An arginine on a helix of the target, a glyoxalase superfamily protein from Pseudomonas veronii, marked one end of a site that ran past an asparagine to a cluster of acidic residues. The binder was a nanobody (VHH), numbered sequentially along its chain. All structures and binding effects described here were computed, and none was measured.

Target sequence: MTTIETLKSQAKRLRTHLSANNIPLSHSQTLEAVAVMHGHRDWNTVSAMSKVAALQQEREPLMVYVTPDTSADELRGDVENLLRRAPMVIRFRLDTRITFEQARFARSVATEVEHVGVKVEFDSPL

Starting nanobody: EVQLVESGGGVVQPGGSLRLSCVASRIDISLYQMAWYRQTPGNQRDWLATISIDGFTSYADSVKGRFTVSRDNAKNTVYLQMNSLRPEDTALYYCRDKRFGYWGQGTLVTVSS

Folding the sequences together gives this model.
């Protein structure tokens, strides 16, 4: 799915082209056309979807996912990237399939996160 | 169905450069961390690089300074710029979204002298 900012940019380019060819659409008409081109009902739908995505991101704490495929180096890199966002909370989600040793390592990394003043929460697996 | 499609692999001499692309469909990558991995026959996939939603990056020591991950959210695409390539970089390269764990099909990179 293309971002709302991408769709706005496409609408601007489309409107510029159409105006140059003496086909005057309003800004809002052009947004509607771009929405339909991308398979959305209308621009209100695009806007609503963008608001829902923003609310979901605002409501969920920053997540670190640990799966059987996650290496120690990858996990540290993921945490480092999240810490650069100056979070209040980082949540770890441990896949039920990880080994005891992977879980121990994830908890040791979580302790390091707490030492820098960031709250850590562990998500329950489903 | 979500798809990740890697491309840009090929044959290159040691010291050369390649740029890999990962184009996503039916998932908006601007909302997720994305990562690159590689795999040689008989081995596990090795993590190489991750890029966060805000553009922060992390790298495995083996590629730090030579590889650069970037994203173009407008094109729903992630890139891996590989410089100073070595024979040991020969592998099948994959991208992956870090939220749901979808994998691409891979693109083959061969570095031969």
């Amino acid at each position: 799915m293309t971002t709302i900012e991408t769709l706005k940019s496409q609408a601007k380019r489309l409107r510029t082209h159409l105006s140059a060819n003496n086909i005057p659409l309003s800004h809002s008409q052009t947004l509607e056309a771009v929405a339909v081109m991308h398979g959305h009902r209308d621009w209100n739908t695009v806007s609503a979807m963008s608001k829902v995505a923003a609310l979901q991101q605002e409501r969920e704490p920053l997540m670190v996912y640990v799966t059987p495929d996650t290496s120690a180096d990858e996990l540290r890199g993921d945490v480092e990237n999240l810490l650069r966002r100056a979070p209040m909370v980082i949540r770890f989600r441990l896949d039920t399939r990880i080994t005891f040793e992977q879980a121990r390592f994830a908890r040791s990394v979580a302790t390091e996160v707490e030492h820098v003043g960031v709250k850590v929460e562990f998500d329950s697996p489903l | 169905e979500v798809q990740l499609v890697e491309s840009g692999g090929g044959v290159v001499q040691p010291g050369g450069s390649l740029r890999l692309s990962c184009v996503a469909s039916r998932i908006d990558i601007s909302l997720y961390q994305m990562a690159w991995y590689r795999q040689t026959p008989g081995n596990q996939r090795d993590w190489l690089a991750t890029i966060s939603i805000d553009g922060f990056t992390s790298y495995a020591d083996s590629v730090k300074g030579r590889f650069t991950v970037s994203r173009d959210n407008a094109k729903n695409t992630v890139y891996l710029q590989m410089n100073s390539l070595r024979p040991e970089d020969t592998a099948l390269y994959y991208c992956r979204d870090k939220r749901f764990g979808y994998w691409g099909q891979g693109t083959l990179v061969t570095v031969s002298s």

In the starting model, binder CDR2 lay along the helix, with I53 and D54 at target R85, F56 across target N81, R84 and R85, and S58 at target G77 and N81. Framework residues Y37 and W47 covered target E74. In CDR3, R96 paired with target D69, K98 with target E74 and D78, and R99 with target E60. Each round edited the best design so far, called the reference, and was compared with it.

In round 1, predicted binding for D54Q+K98S was weaker than for the reference. The edits removed the charges that paired CDR2 with target R85 and CDR3 with target E74 and D78, and no reliable pose emerged. Losing these salt bridges was a likely cause, although their shares could not be separated.

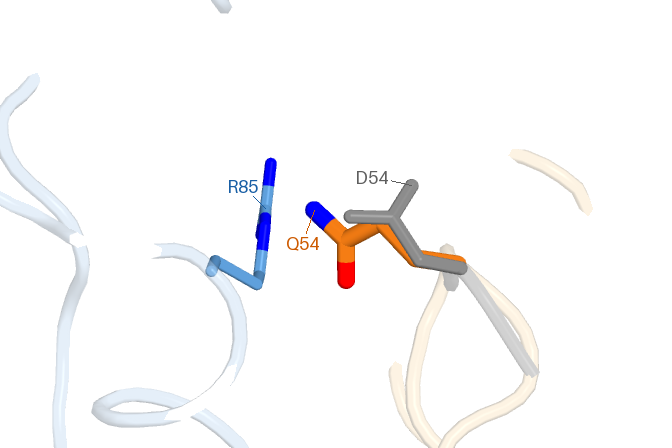
D54Q near target R85, with the variant laid onto the earlier pose (old side chain gray, new side chain orange, target residues blue). In every panel, a dashed line is a polar contact in that particular model; the description keeps to bonds found in a majority of the models.

Round 2 tested S58I, and the computed verdict was a loss. The CDR2 serine had rested on target G77 and hydrogen-bonded to target N81. Isoleucine is bulkier and lacks the hydroxyl, which may have mattered in this background, but the variant's placement was too uncertain to tell.

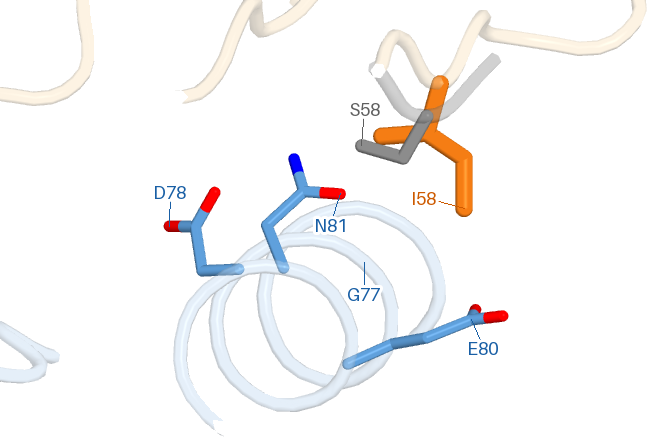
S58I with target G77, D78, E80 and N81.

The predicted outcome of F56Y+R99E in round 3 was a loss of binding. No dependable pose was found. The first edit added a hydroxyl to the CDR2 ring lying on the helix. The second reversed a CDR3 charge that had paired with target E60 but also sat close to target R93, and it replaced a side chain that had packed against and hydrogen-bonded to target Y65.

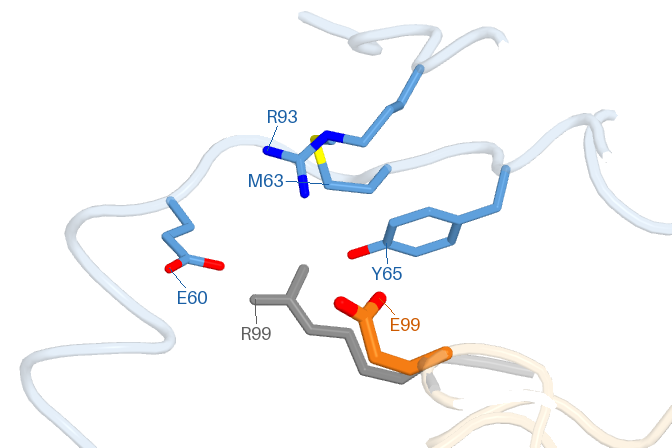
R99E laid onto the earlier pose, with target E60, M63, Y65 and R93.

In round 4, between I27P+S52R+S58F and the reference, the better predicted binder was the reference. I27 in CDR1 had made no lasting contact, S52 had only grazed target N81, and S58 had hydrogen-bonded to it. Two large CDR2 side chains may have crowded the helix, though the variant could not be placed reliably.

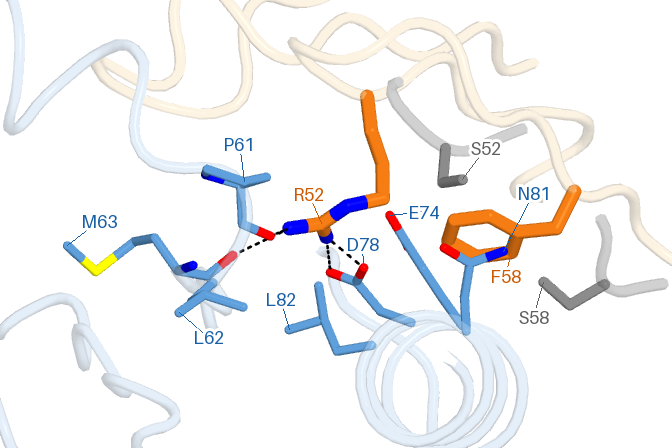
S58F and S52R with target residues including E74, D78, N81 and L82.

Modelled binding for F56W+K98H in round 5 fell below that of the reference. The pose was again unresolved. Tryptophan enlarged the ring against target N81, R84 and R85, while histidine, shorter and mostly neutral, was a poor substitute for a lysine bridging target E74 and D78. Either could have been responsible.

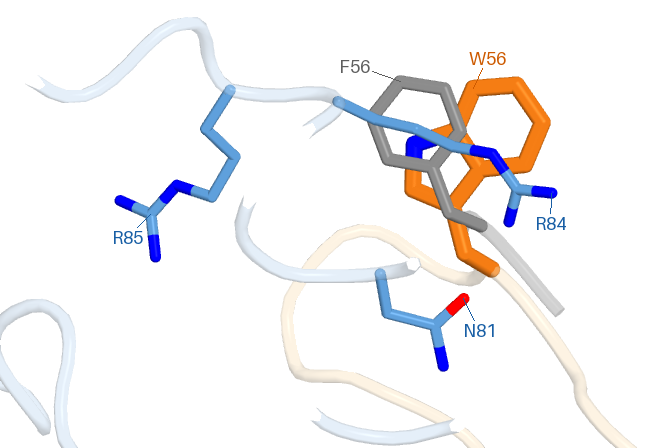
F56W with target N81, R84 and R85.

Round 6 examined S30K+L31Y, with a neutral computed verdict. In CDR1, position 30 stayed clear of the target, and tyrosine merely brushed target Q57, as leucine had. Binder F56 lost its packing on target R85 without evident cost, and the reference was retained.

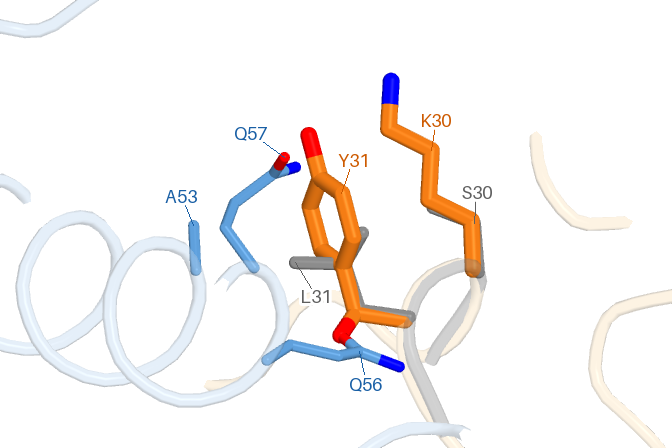
L31Y and S30K with target A53, Q56 and Q57, the old binder laid onto the new pose.

For S30R+L31V in round 7, the prediction was no real change in binding. Arginine found no partner, the shorter valine withdrew from target Q57, and binder R99 lost its hydrogen bond to target Y65. These CDR1 positions appeared too peripheral to matter much, and neither edit was kept.

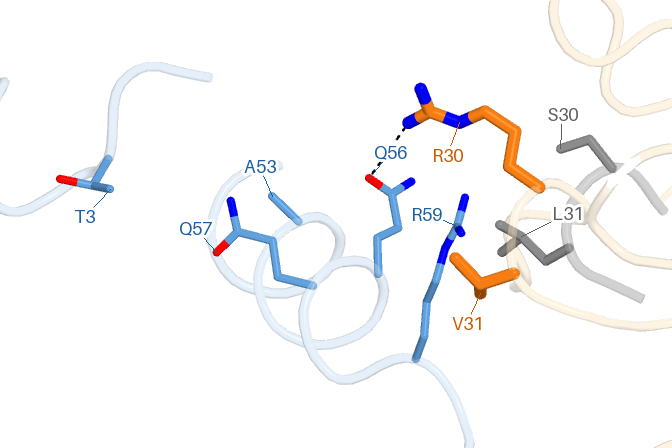
L31V and S30R with target residues including A53, Q56, Q57 and R59.

Round 8 set I53T against the reference, and the stronger predicted binder was the variant. Isoleucine had only packed against target R85, whereas threonine hydrogen-bonded to it. Nearby in CDR2, T50 gained a hydrogen bond to target D78, and the backbones of T50 and F56 bonded to target N81. A small polar residue seemed to suit the arginine and let the loop settle. I53T was carried forward.

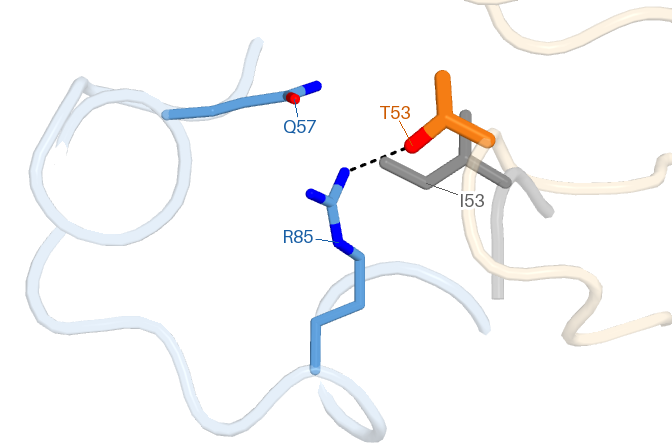
I53T with target Q57 and R85.

In round 9, predicted binding for S58I+F100H exceeded that of the reference. Isoleucine exchanged the serine's hydrogen bond to the backbone of target G77 for broader packing over G77, E80 and N81. Position 100 in CDR3 made no stable contact before or after. Binder Q33 gained a bond to the backbone of target M63, while the T53 bond to target R85, the T50 backbone bond to target N81 and the F56 packing on N81 lapsed. Since S58I alone had lost in round 2, its effect may have depended on T53 or H100. Both edits were kept.

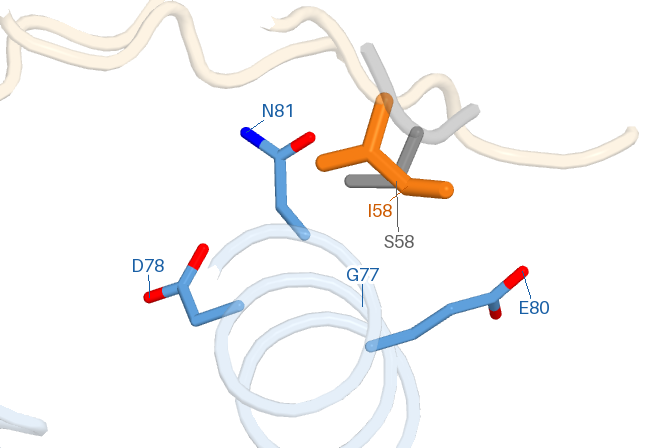
S58I with target G77, D78, E80 and N81.

Round 10 tested S52E alone, and the computed verdict was a large loss. Serine had lightly touched target N81 and R85, and the glutamate variant had no trustworthy pose. A longer, charged side chain apparently did not fit this version of CDR2, despite the nearby arginine.

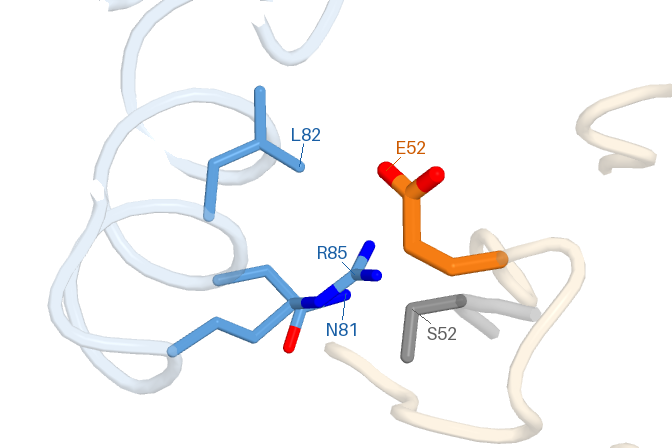
S52E with target N81, L82 and R85.

The expected outcome of S52E+R96S in round 11 was a loss of binding. Glutamate packed against and hydrogen-bonded to target N81 but formed no salt bridge, and R96S removed the CDR3 pairing with target D69. The nanobody shifted, bringing its R45 to target D69 and its H100 to target T67. These gains seemingly did not offset the lost bonds, which included those from the CDR2 backbone to target N81 and R84.

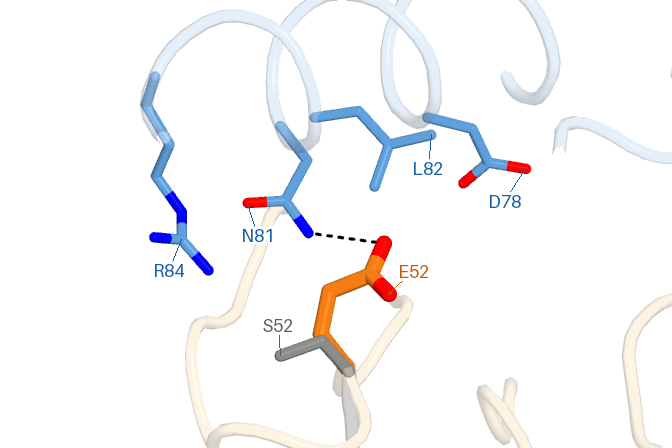
S52E with target D78, N81, L82 and R84, the old binder laid onto the new pose.

Of D54E+R96S and the reference in round 12, the model favored the reference. Glutamate preserved the salt bridge and packing with target R85, while serine again gave up target D69. In the shifted pose, binder H100 reached target T67 and K98 packed on target D78, but binder Q33, T50 and F56 lost hydrogen bonds. The cost could not be assigned to either edit.

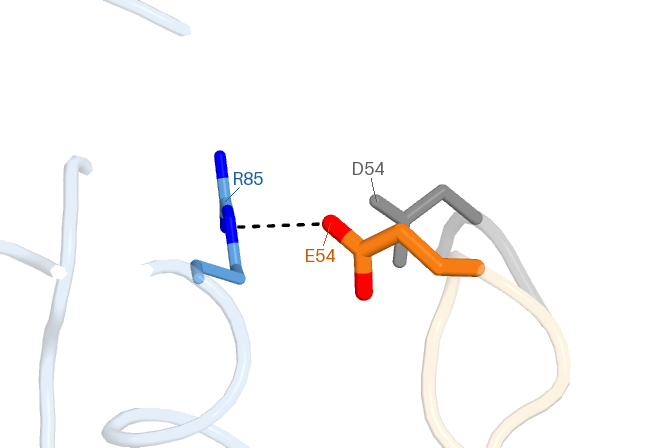
D54E with target R85.

Predicted binding for L31I+F56Y+I58N in round 13 was far below that of the reference. L31 had scarcely touched target E60, whereas F56 had packed on target R84 and R85, and I58 on target G77, E80 and N81. No reliable pose remained. Making both CDR2 side chains more polar may have weakened their fit to the helix.

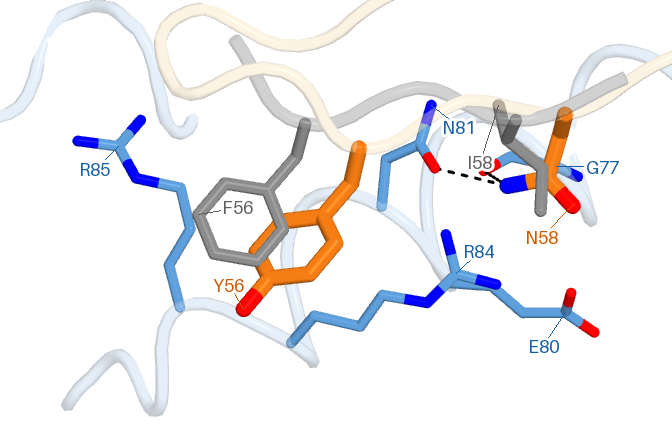
I58N and F56Y with target G77, E80, N81, R84 and R85.

Round 14 introduced T50V+D54K, for which the computed verdict was a large loss. Valine removed the hydroxyl suited to bonding with target D78, and lysine put a positive charge where aspartate had paired with target R85. Repulsion and a lost hydrogen bond were plausible causes, although the pose was undetermined.

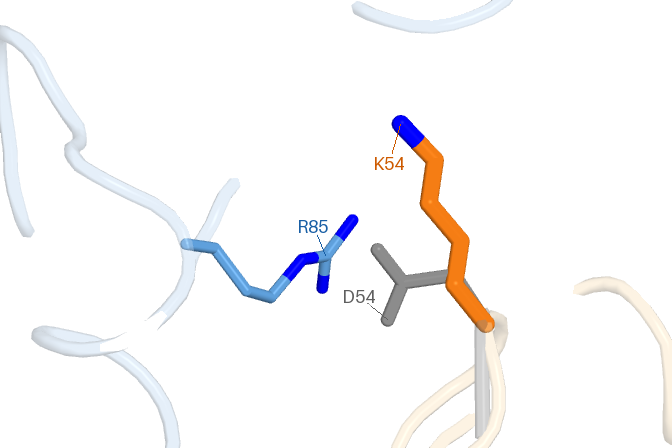
D54K laid onto the earlier pose, with target R85.

The predicted outcome of T57L+I58S+R96S in round 15 was a gain in binding. Position 57 lost its backbone bond to target R84, the restored S58 touched only target G77, and position 96 let go of target D69. As the pose shifted, binder Q33, T50 and F56 lost hydrogen bonds, while S52 and F56 packed on target N81 and K98 on target D78. Closer seating may have helped, but the contacts did not clearly explain the gain. All three edits were carried forward.

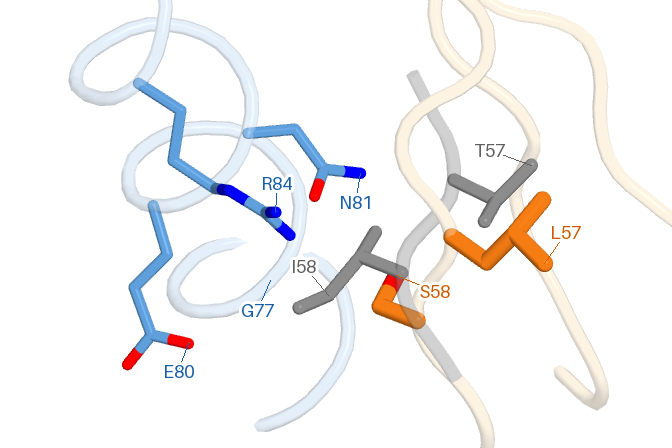
I58S and T57L with target G77, E80, N81 and R84.

In round 16, between S52E+S58I and the reference, the better predicted binder was the reference, by a wide margin. Glutamate hydrogen-bonded to target N81 but lay close to the like charge of target D78. Isoleucine extended its packing from target G77 to N81, and binder D54 lost its packing on target R85. An acid near D78 with no compensating salt bridge was probably unfavorable.

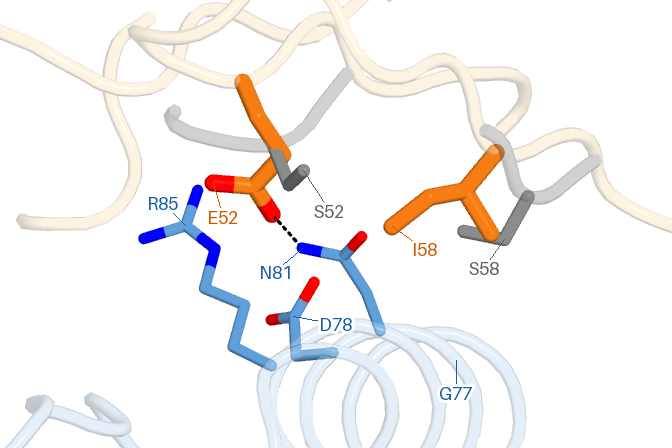
S52E and S58I with target G77, D78, N81 and R85.

Computed binding for D54A+R99Y in round 17 was much weaker than for the reference. Alanine abolished the salt bridge to target R85, tyrosine replaced the CDR3 arginine resting on target Y65, and no credible pose was obtained. As in rounds 1 and 14, removal of the acid at position 54 accompanied a loss, though never as the sole edit.

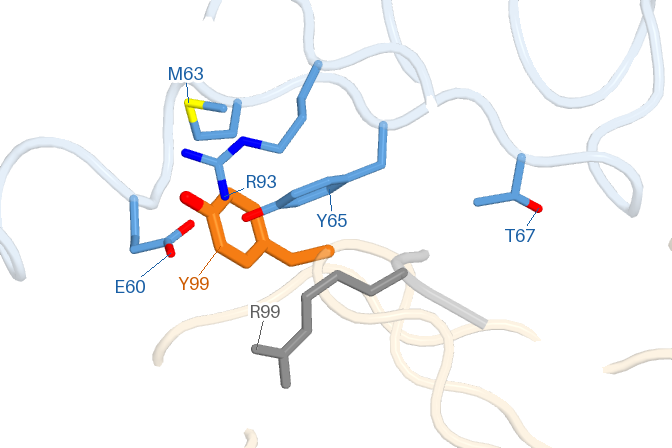
R99Y laid onto the earlier pose, with target E60, M63, Y65, T67 and R93.

Round 18 tested S52E+D54E, and the computed verdict was a gain. Where serine had packed only on target N81, E52 also reached L82 and R85 and formed a salt bridge with R85, while E54 maintained its own. Binder F56 regained packing on target R85, and framework W103 hydrogen-bonded to target D69. The earlier E52 variants had all carried I58 and D54, so S58, E54 or both may have allowed this glutamate to reach the arginine. Both edits were kept.

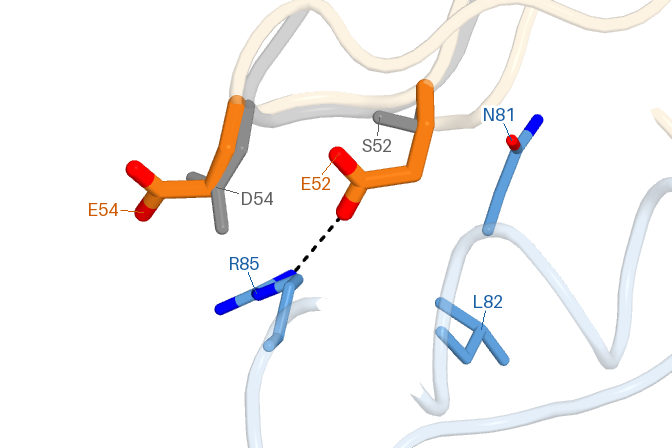
S52E and D54E with target N81, L82 and R85.

The round 18 design, S52E+I53T+D54E+T57L+R96S+F100H relative to the start, was the best overall. It had a confidently modelled interface and was predicted to bind far better than the starting nanobody.

Final nanobody: EVQLVESGGGVVQPGGSLRLSCVASRIDISLYQMAWYRQTPGNQRDWLATIETEGFLSYADSVKGRFTVSRDNAKNTVYLQMNSLRPEDTALYYCSDKRHGYWGQGTLVTVSS

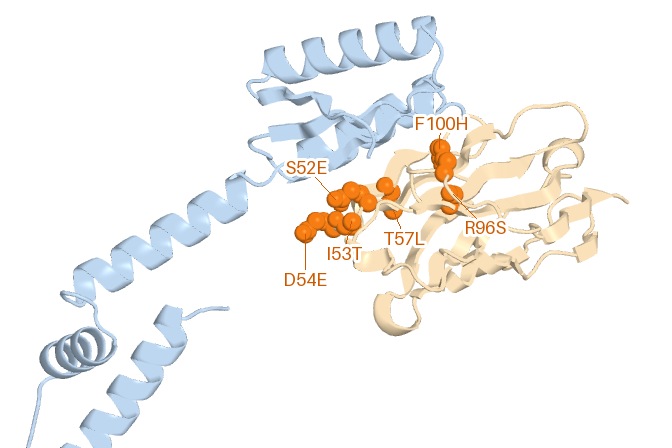
The final complex, with the target in pale blue, the binder in pale orange and side chains differing from the start as orange spheres.

Taken together, the predictions favored surrounding target R85 with acidic and small polar side chains from CDR2: an acid at binder position 54, threonine at 53, and glutamate at 52 only where it could reach the arginine. Along the helix, they favored phenylalanine at 56 over target N81, R84 and R85, a backbone bond from position 57 to target R84, and serine at 58 against target G77, with isoleucine there dependent on context. On the acidic side, binder K98 paired with target E74 and D78, supported by Q33 on D78 and by Y37 and W47 on E74. Binder R99 rested on target Y65, while H100 and W103 engaged the target loop from T67 to T70. The salt bridge from position 96 proved dispensable, and edits at 30 and 31 offered little. The predictions argued against removing or reversing the charges at 54, 98 and 99, enlarging the ring at 56, and leaving an unpaired acid near target D78, although these cautions came from combined edits.